Interviewer: The target is a MORN repeat variant from Helicobacter, possibly a single domain of it: MGKITFKNSDEKGYEAIMKGYYESGKLKTEMTVKNDCLDGIAKEYYESGKLKMEGSYKDCGRDGVMKIYYESGNVKNELTASEDGQYDDKFYTEDGNLLGVVRYNGKAIESVKCAKKKLNDKEAKEIREKFIQLKLRQQDDEHDFIKKHCK

The starting nanobody, numbered sequentially, is: QVQLQESGGGLVQAGGSLRLSCAASGNDFRIYYSGWYRQAPGKEREFVAGILASGSLFYADSVKGRFTISRDNAKNTVYLQMNSLKPEDTAVYYCAVLAEDLGGDGKTKMYWGQGTQVTVSS

The two are predicted to dock like this:
């Protein structure tokens, strides 16, 4: 089950802290919505209690680095701004080897690149389109997708 | 833009049941949370039930045990099954989703439906 805690619920705005729990009662997810915007720190945990995901949001948008972790504690994904102002999602193996990078331009998925495998233009377009469909269905297999296509 | 379409409201006698539906549509978006809210005349909007993308369920104390929220991910639709309805449940019911607009500004915010009237007669 989950809990919602409302703060400052008045005519000037609201803040809702949402917490979701595993059936065991351990915390699974935590996020905050302020005045209809996802805001503040969002976290997700493995049932072991170890951090699975952490990201920061401000004014409905991502603010800074978002990290996803293996249960071992090693980084699985790192989402950061690039030098040209675009936004990269880096995918790693559990031992820390880069598998691939998904580049966003604003919200659009601009490219999917593999770390060790060069893709021709047709392959890159197909992989990008398939990756978009994976995300639209809210499947959590993004990492397996990159591993499969970037081997 | 995410667009929400609610249905299933109406007039029902106390003790009866209704099922509300809320279908989300639009270009490239990702839903993190879906919920139902209600507003009775002269009162502030209040939370009724919600569901996270992870599957965690939330219920207001006043509806727990009587209402059930569920979701069909393939249809981007959230449902509210309302049983054992009471006159106090009379309100306009609003669907809301927290969604990322992947095809637009990339913001993650709440989108709201137009509302559907539920009237429970004594």
């Amino acid at each position: 089950m989950g809990k919602i805690t409302f703060k400052n619920s008045d005519e000037k705005g609201y803040e809702a802290i949402m917490k979701g729990y595993y059936e065991s009662g351990k915390l699974k997810t935590e996020m905050t919505v302020k005045n209809d915007c996802l805001d503040g720190i969002a976290k997700e945990y493995y049932e072991s209690g170890k951090l699975k995901m952490e990201g920061s949001y401000k004014d409905c948008g991502r603010d800074g680095v978002m990290k996803i972790y293996y249960e071992s504690g090693n980084v699985k994904n790192e989402l950061t701004a690039s030098e040209d102002g675009q936004y990269d999602d880096k995918f790693y193996t559990e031992d820390g080897n880069l598998l691939g990078v998904v580049r966003y331009n604003g919200k659009a998925i601009e490219s999917v690149k593999c770390a060790k495998k060069k893709l021709n233009d047709k392959e890159a377009k197909e992989i990008r389109e398939k990756f978009i469909q994976l995300k639209l269905r809210q499947q959590d297999d993004e990492h397996d997708f990159i591993k499969k296509h970037c081997k | 833009q995410v667009q929400l379409q609610e249905s299933g409201g109406g007039l029902v006698q106390a003790g009866g049941s209704l099922r509300l539906s809320c279908a989300a549509s639009g270009n490239d978006f990702r839903i993190y949370y879906s919920g139902w809210y209600r507003q009775a005349p002269g009162k502030e909007r209040e939370f009724v039930a919600g569901i996270l993308a992870s599957g965690s369920l939330f219920y207001a104390d006043s509806v727990k045990g009587r209402f059930t929220i569920s979701r069909d991910n393939a249809k981007n639709t959230v449902y509210l099954q309302m049983n054992s309805l009471k006159p106090e449940d009379t309100a306009v019911y609003y669907c809301a989703v927290l969604a990322e607009d992947l095809g637009g500004d990339g913001k993650t915010k709440m989108y709201w439906g137009q509302g559907t009237q539920v009237t429970v007669s004594s």

Designer: All structures and rankings here come from computation, not from binding measurements.

Interviewer: How does D101S+G106P fare? Both residues lie in the binder's CDR3, and neither has a lasting target contact.

Designer: It ranks worse than the starting design, which stays the parent. S101 remains unengaged, while the proline meets the target's G106. Proline may restrict a loop that needs flexibility, but losing the aspartate could also be responsible.

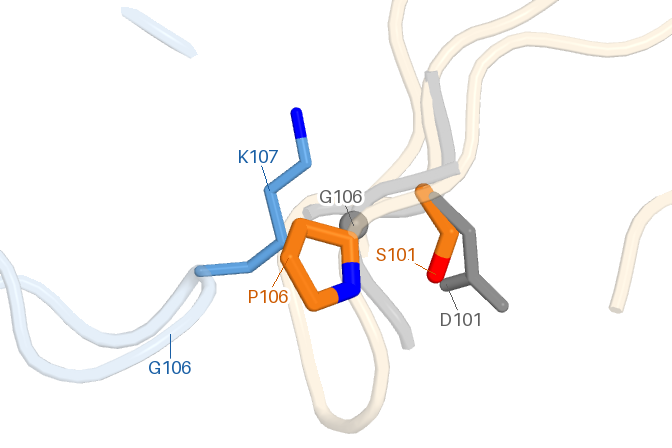
D101S+G106P near target G106 and K107, with old side chains gray, new ones orange and target residues blue. The close-ups each come from a single predicted structure, whose polar contacts are dashed; some don't hold up in repeat predictions, and the text doesn't count them.

Interviewer: What about S56R in CDR2? The serine grazes the target's G20, Y21 and K28.

Designer: The variant ranks far worse, and its position on the target becomes uncertain. Arginine is long and positively charged, so crowding or repulsion near the target's K28 is plausible.

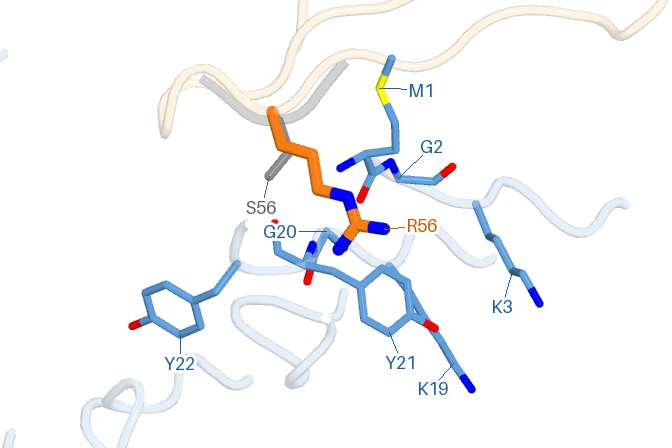
S56R, overlaid on the parent's pose, near target M1 to K3 and K19 to Y22.

Interviewer: Y32L changes a CDR1 tyrosine that only brushes the target's M31. What happens?

Designer: This one ranks better and becomes the parent. Leucine now nestles against M31. A compact, branched hydrocarbon probably fits that nonpolar methionine more closely than a broad ring does.

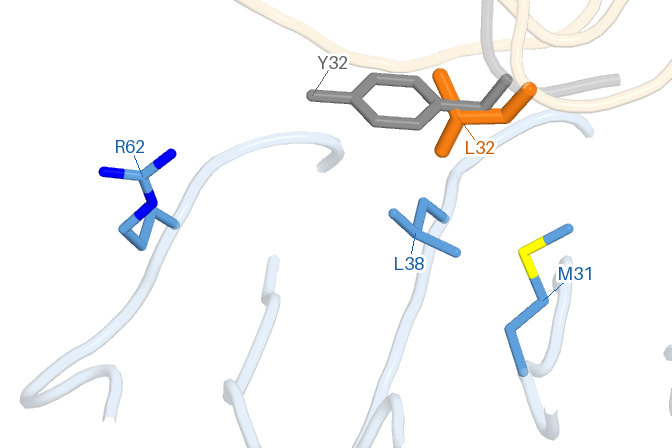
Y32L with target M31, L38 and R62.

Interviewer: And Y33V next door, where the tyrosine rests on the target's M18?

Designer: Far worse. Valine loses M18 and only skims M31. The binder's S56 also loses a hydrogen bond to the target's Y21 backbone, and its L98 leaves M31. Valine seems too short to fill the ring's space.

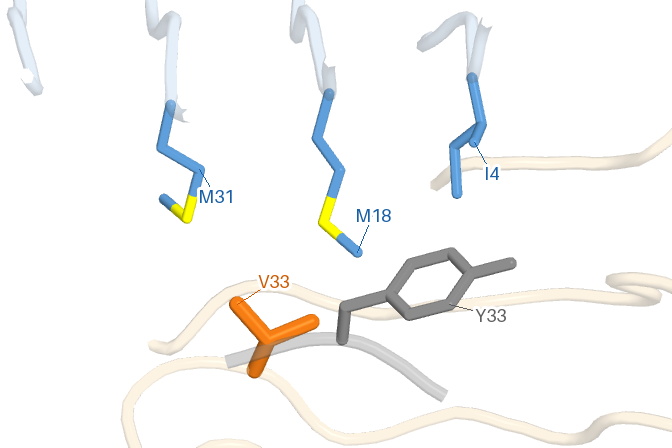
Y33V with target I4, M18 and M31.

Interviewer: Take L32G+S54G+L98Y. The binder's L32 touches the target's M31, S54 touches K28, and L98 in CDR3 touches M31 and V33.

Designer: It ranks far worse, with no reliable placement. The glycines remove side chains from the interface, and tyrosine may be too bulky for the leucine's site. The nonpolar fit around M31 probably suffers, though these effects cannot be separated.

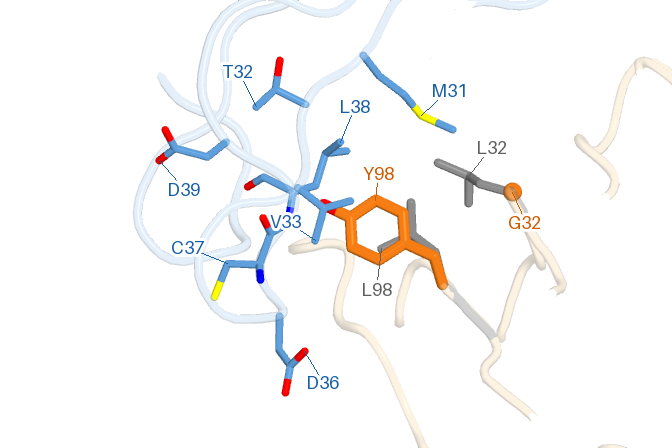
L32G and L98Y, overlaid on the parent's pose, near target M31 to V33 and D36 to D39.

Interviewer: How about T108W+M110L in CDR3? T108 forms backbone hydrogen bonds with the target's L38 and C60, and M110 with D36. They also lean against L38 and D36, respectively.

Designer: The ranking is far worse, and the bound arrangement is in doubt. Backbone pairing requires a close approach, which a large tryptophan could obstruct. The leucine may share the blame.

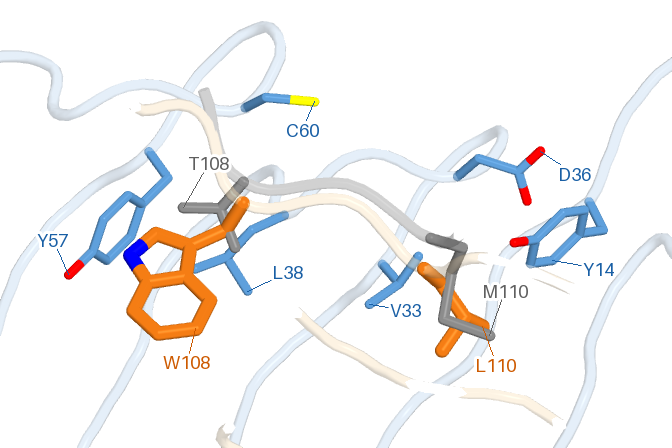
T108W+M110L with target Y14, V33, D36, L38, Y57 and C60.

Interviewer: What does Y33I do to the tyrosine's contact with the target's M18?

Designer: That variant ranks far worse. Isoleucine hardly reaches M18. The binder's M110 picks up that methionine, but F47 loses the target's F6, and CDR2 loses hydrogen bonds to G2 and Y21. Together with valine, this suggests that position 33 needs the ring's reach or shape as well as nonpolar character.

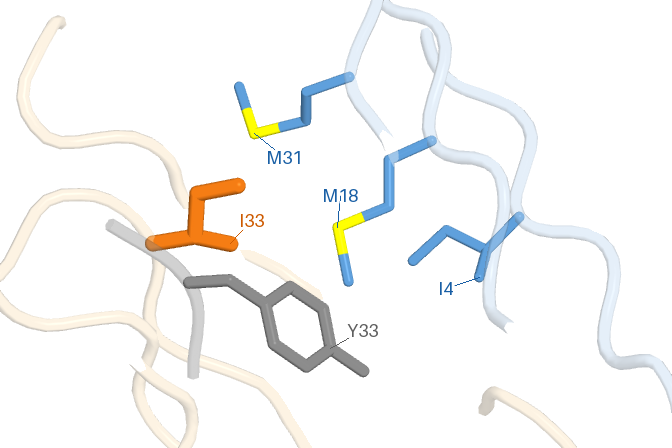
Y33I with target I4, M18 and M31.

Interviewer: Consider L102P+T108V. L102 in CDR3 lightly touches the target's K107, and T108 lies against L38, pairing with the backbone there and at C60.

Designer: It ranks better, so both mutations carry forward. Proline settles against the target's K107, and valine preserves threonine's contacts. The framework's E44 and R45 gain the target's N8 and F6, though S56 loses its bond to Y21. Valine replaces a hydroxyl with a methyl, which may suit L38, and proline may steady the loop. Either could explain the gain.

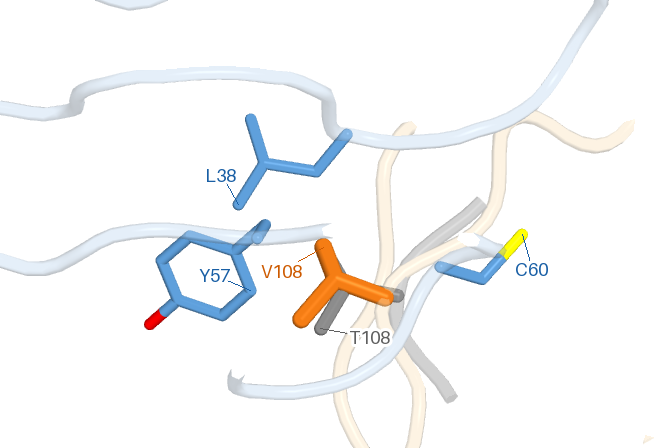
T108V with target L38, Y57 and C60.

Interviewer: What about D28I+S54D+G106L, one mutation in each CDR? The old residues only graze the target's K107, K28 and C60, respectively.

Designer: This variant ranks better and is the new parent. L106 tucks among the target's R62, L79, Y87 and Y104. D54 lies against K28 and hydrogen-bonds to T29. I28 forms a backbone hydrogen bond to Q138, while the binder's N27 reaches L136 and its F29 reaches I109 and K135. The framework contacts just gained disappear.

Leucine appears to fill a largely nonpolar pocket, and aspartate should suit a neighboring lysine, but no one mutation can take the credit.

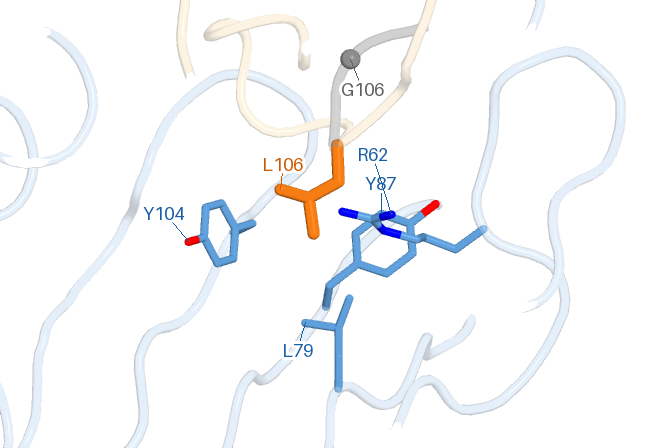
G106L with target R62, L79, Y87 and Y104.

Interviewer: In L52R+L106V+K109G, the binder's L52 starts against the target's M18, L106 in that pocket, and K109 against C60. How does it compare?

Designer: It ranks far worse, without a dependable pose. Arginine brings charge to a nonpolar contact, valine shortens the reach into the pocket, and glycine removes the side chain beside C60. Any of these might be costly.

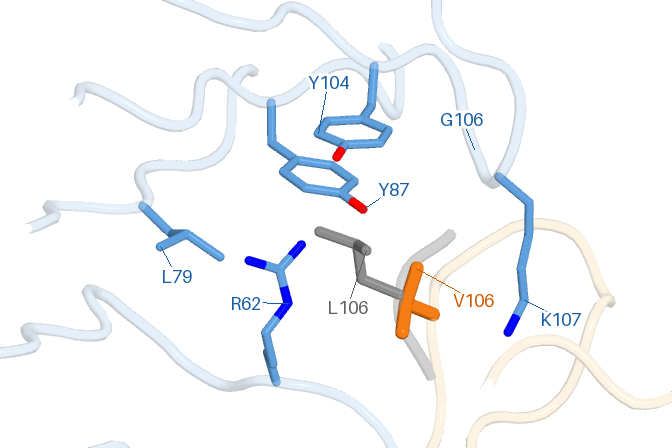
L106V with target R62, L79, Y87, Y104, G106 and K107.

Interviewer: And I31L+S56T? I31 in CDR1 touches the target's Q138 and makes a backbone hydrogen bond to it, while S56 now bonds to M1's backbone.

Designer: It ranks about level with the parent, which stays. L31 keeps the hydrogen bond, but T56 only skims M1, G2 and G20. The binder's D54 gains a salt bridge with K28 and R30 bonds to Y57, while I28 and F29 lose their bonds to Q138. Gains and losses may cancel.

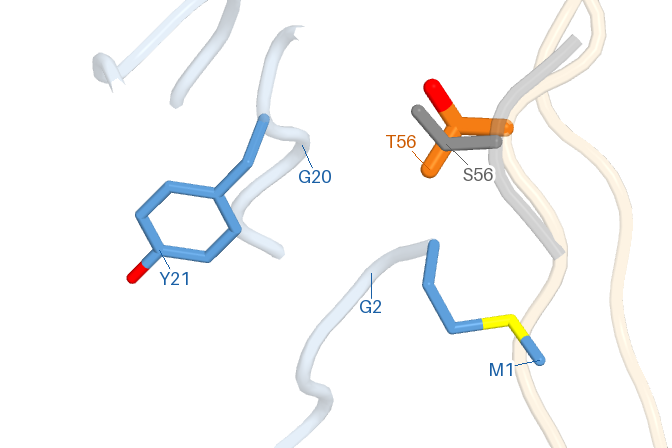
S56T with target M1, G2, G20 and Y21.

Interviewer: What happens with I28N, where the isoleucine has a backbone hydrogen bond to the target's Q138?

Designer: The variant ranks worse. Asparagine finds no stable partner, the binder's N27 leaves L136, and F29 leaves I109 and K135, although the framework picks up N8. Since the lost bond involves backbone, isoleucine probably helps indirectly, by positioning CDR1 against the target's helix.

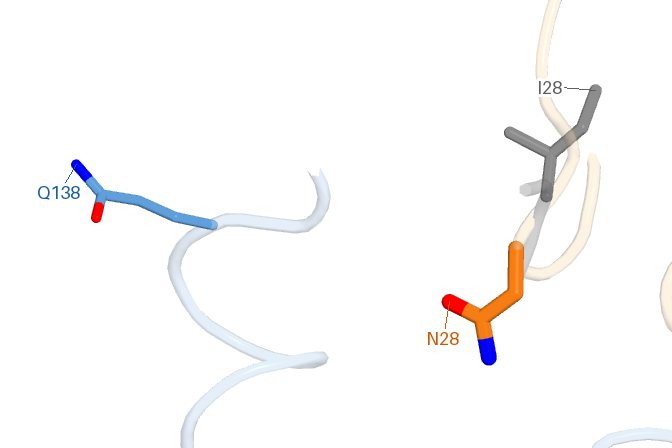
I28N with target Q138.

Interviewer: How does I28P+I31P+S56M fare? Both isoleucines hydrogen-bond to the target's Q138, and the serine to M1.

Designer: It ranks worse. Neither proline holds on to the target, and N27 and F29 lose the same contacts as with I28N. M56 spreads over the target's M1, G2, G20 and Y21. Proline restricts the backbone and lacks an amide hydrogen, so a disturbed CDR1 is a likely cause. Methionine's own effect is unknown.

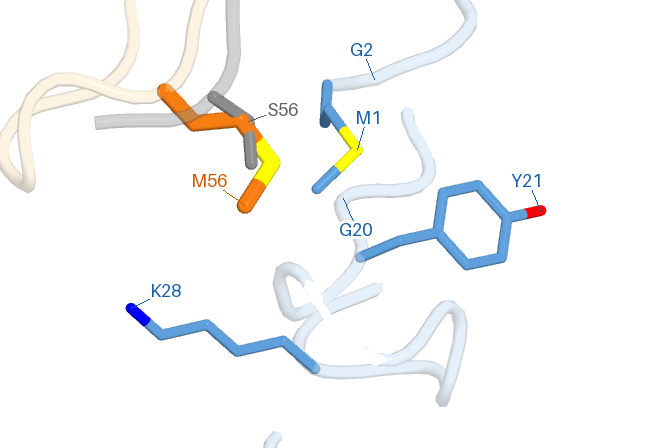
S56M with target M1, G2, G20, Y21 and K28.

Interviewer: What about I31L alone, changing the isoleucine that touches and bonds to the target's Q138?

Designer: The ranking stays about the same, and the parent is kept. Leucine only brushes Q138, and CDR1's backbone bonds to it go, as does E100's salt bridge with the target's K135. However, the binder's I28 and N76 make new contacts with Q138, and R30 bonds to Y57. This edge seems able to rearrange around a similar side chain.

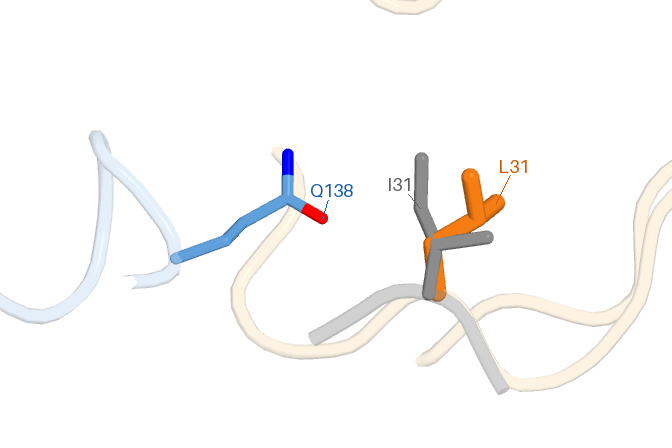
I31L with target Q138.

Interviewer: And S56T alone, replacing the serine bonded to the target's M1 backbone?

Designer: It ranks much the same and is not kept. Threonine trades that bond for contact with G20. The binder's D54 gains the salt bridge with K28, while L52 loses M18. There seems to be room for an extra methyl, without net benefit.

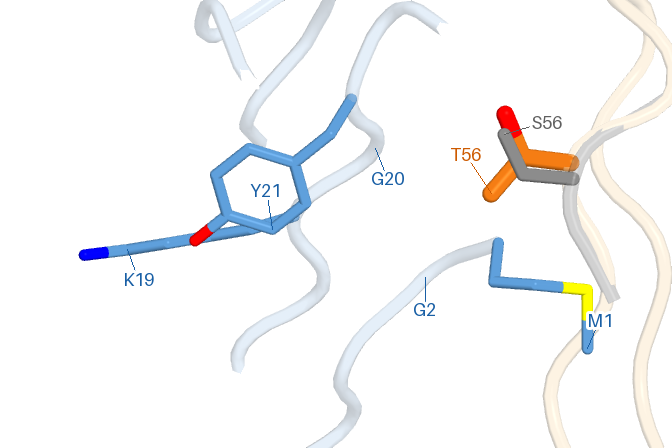
S56T with target M1, G2, K19, G20 and Y21.

Interviewer: Take F29Y+L98S. F29 lies against the target's I109, K135 and L136, with a backbone bond to Q138, and L98 covers M31 and V33.

Designer: This ranks far worse. Y29 retains all of phenylalanine's contacts, but S98 merely grazes the target's L38. The binder's L32 also loses M31, and L106 loses R62, despite gains such as a salt bridge from E100 to R62. A small polar serine probably leaves a gap in the nonpolar cluster, though tyrosine may contribute to the drop.

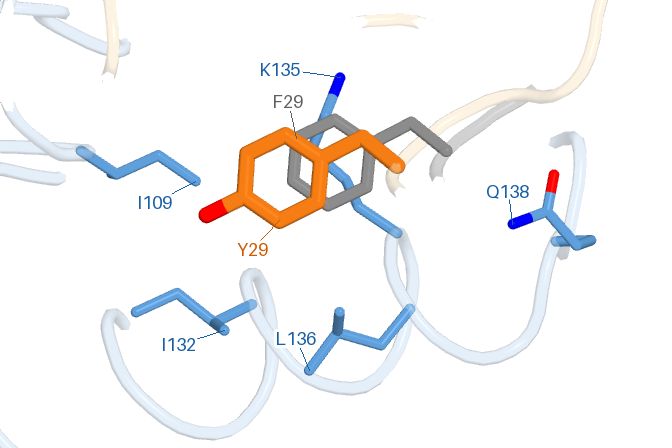
F29Y with target I109, I132, K135, L136 and Q138.

Interviewer: Which design is best overall?

Designer: The one carrying D28I+Y32L+S54D+L102P+G106L+T108V. It ranks far better than the start, with a confidently predicted interface. Its sequence is: QVQLQESGGGLVQAGGSLRLSCAASGNIFRILYSGWYRQAPGKEREFVAGILADGSLFYADSVKGRFTISRDNAKNTVYLQMNSLKPEDTAVYYCAVLAEDPGGDLKVKMYWGQGTQVTVSS

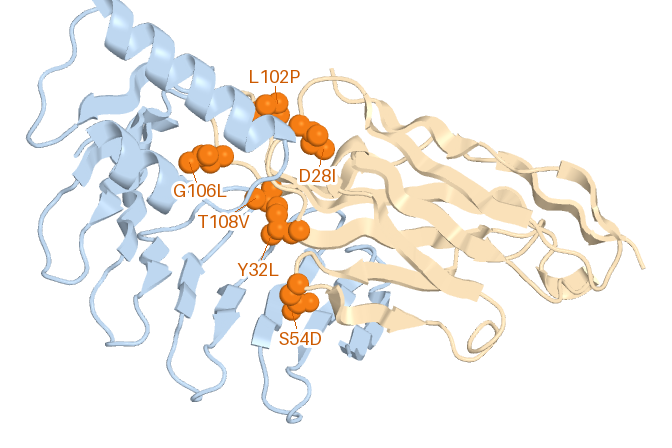
The final complex, with the target pale blue, the binder pale orange and side chains that differ from the start as orange spheres.

Interviewer: What does this target want from a binder?

Designer: The predictions favor well-fitted nonpolar side chains over its strands. Leucine at binder position 32 suits the target's M31, and tyrosine at 33 suits M18. L52 and L98 extend that cover to complete a patch running from M18 to V33, while F47 and F58 lie over I4.

In CDR3, the favored design pairs its backbone with the target's D36, L38 and C60, with a compact valine at 108 and leucine at 106 reaching the pocket at L79, Y87 and Y104. In CDR1, isoleucine at 28 appears to help hold F29 against the helix. Polar contacts include the binder's D54 with T29 and E100 with K135. Position 31 tolerates leucine, and 56 tolerates threonine.

The predictions argue against valine or isoleucine at 33, arginine at 56 and asparagine at 28. More tentatively, because these mutations come in combinations, they disfavor CDR1 prolines, tryptophan at 108, charge at 52 and replacing the leucine at 98.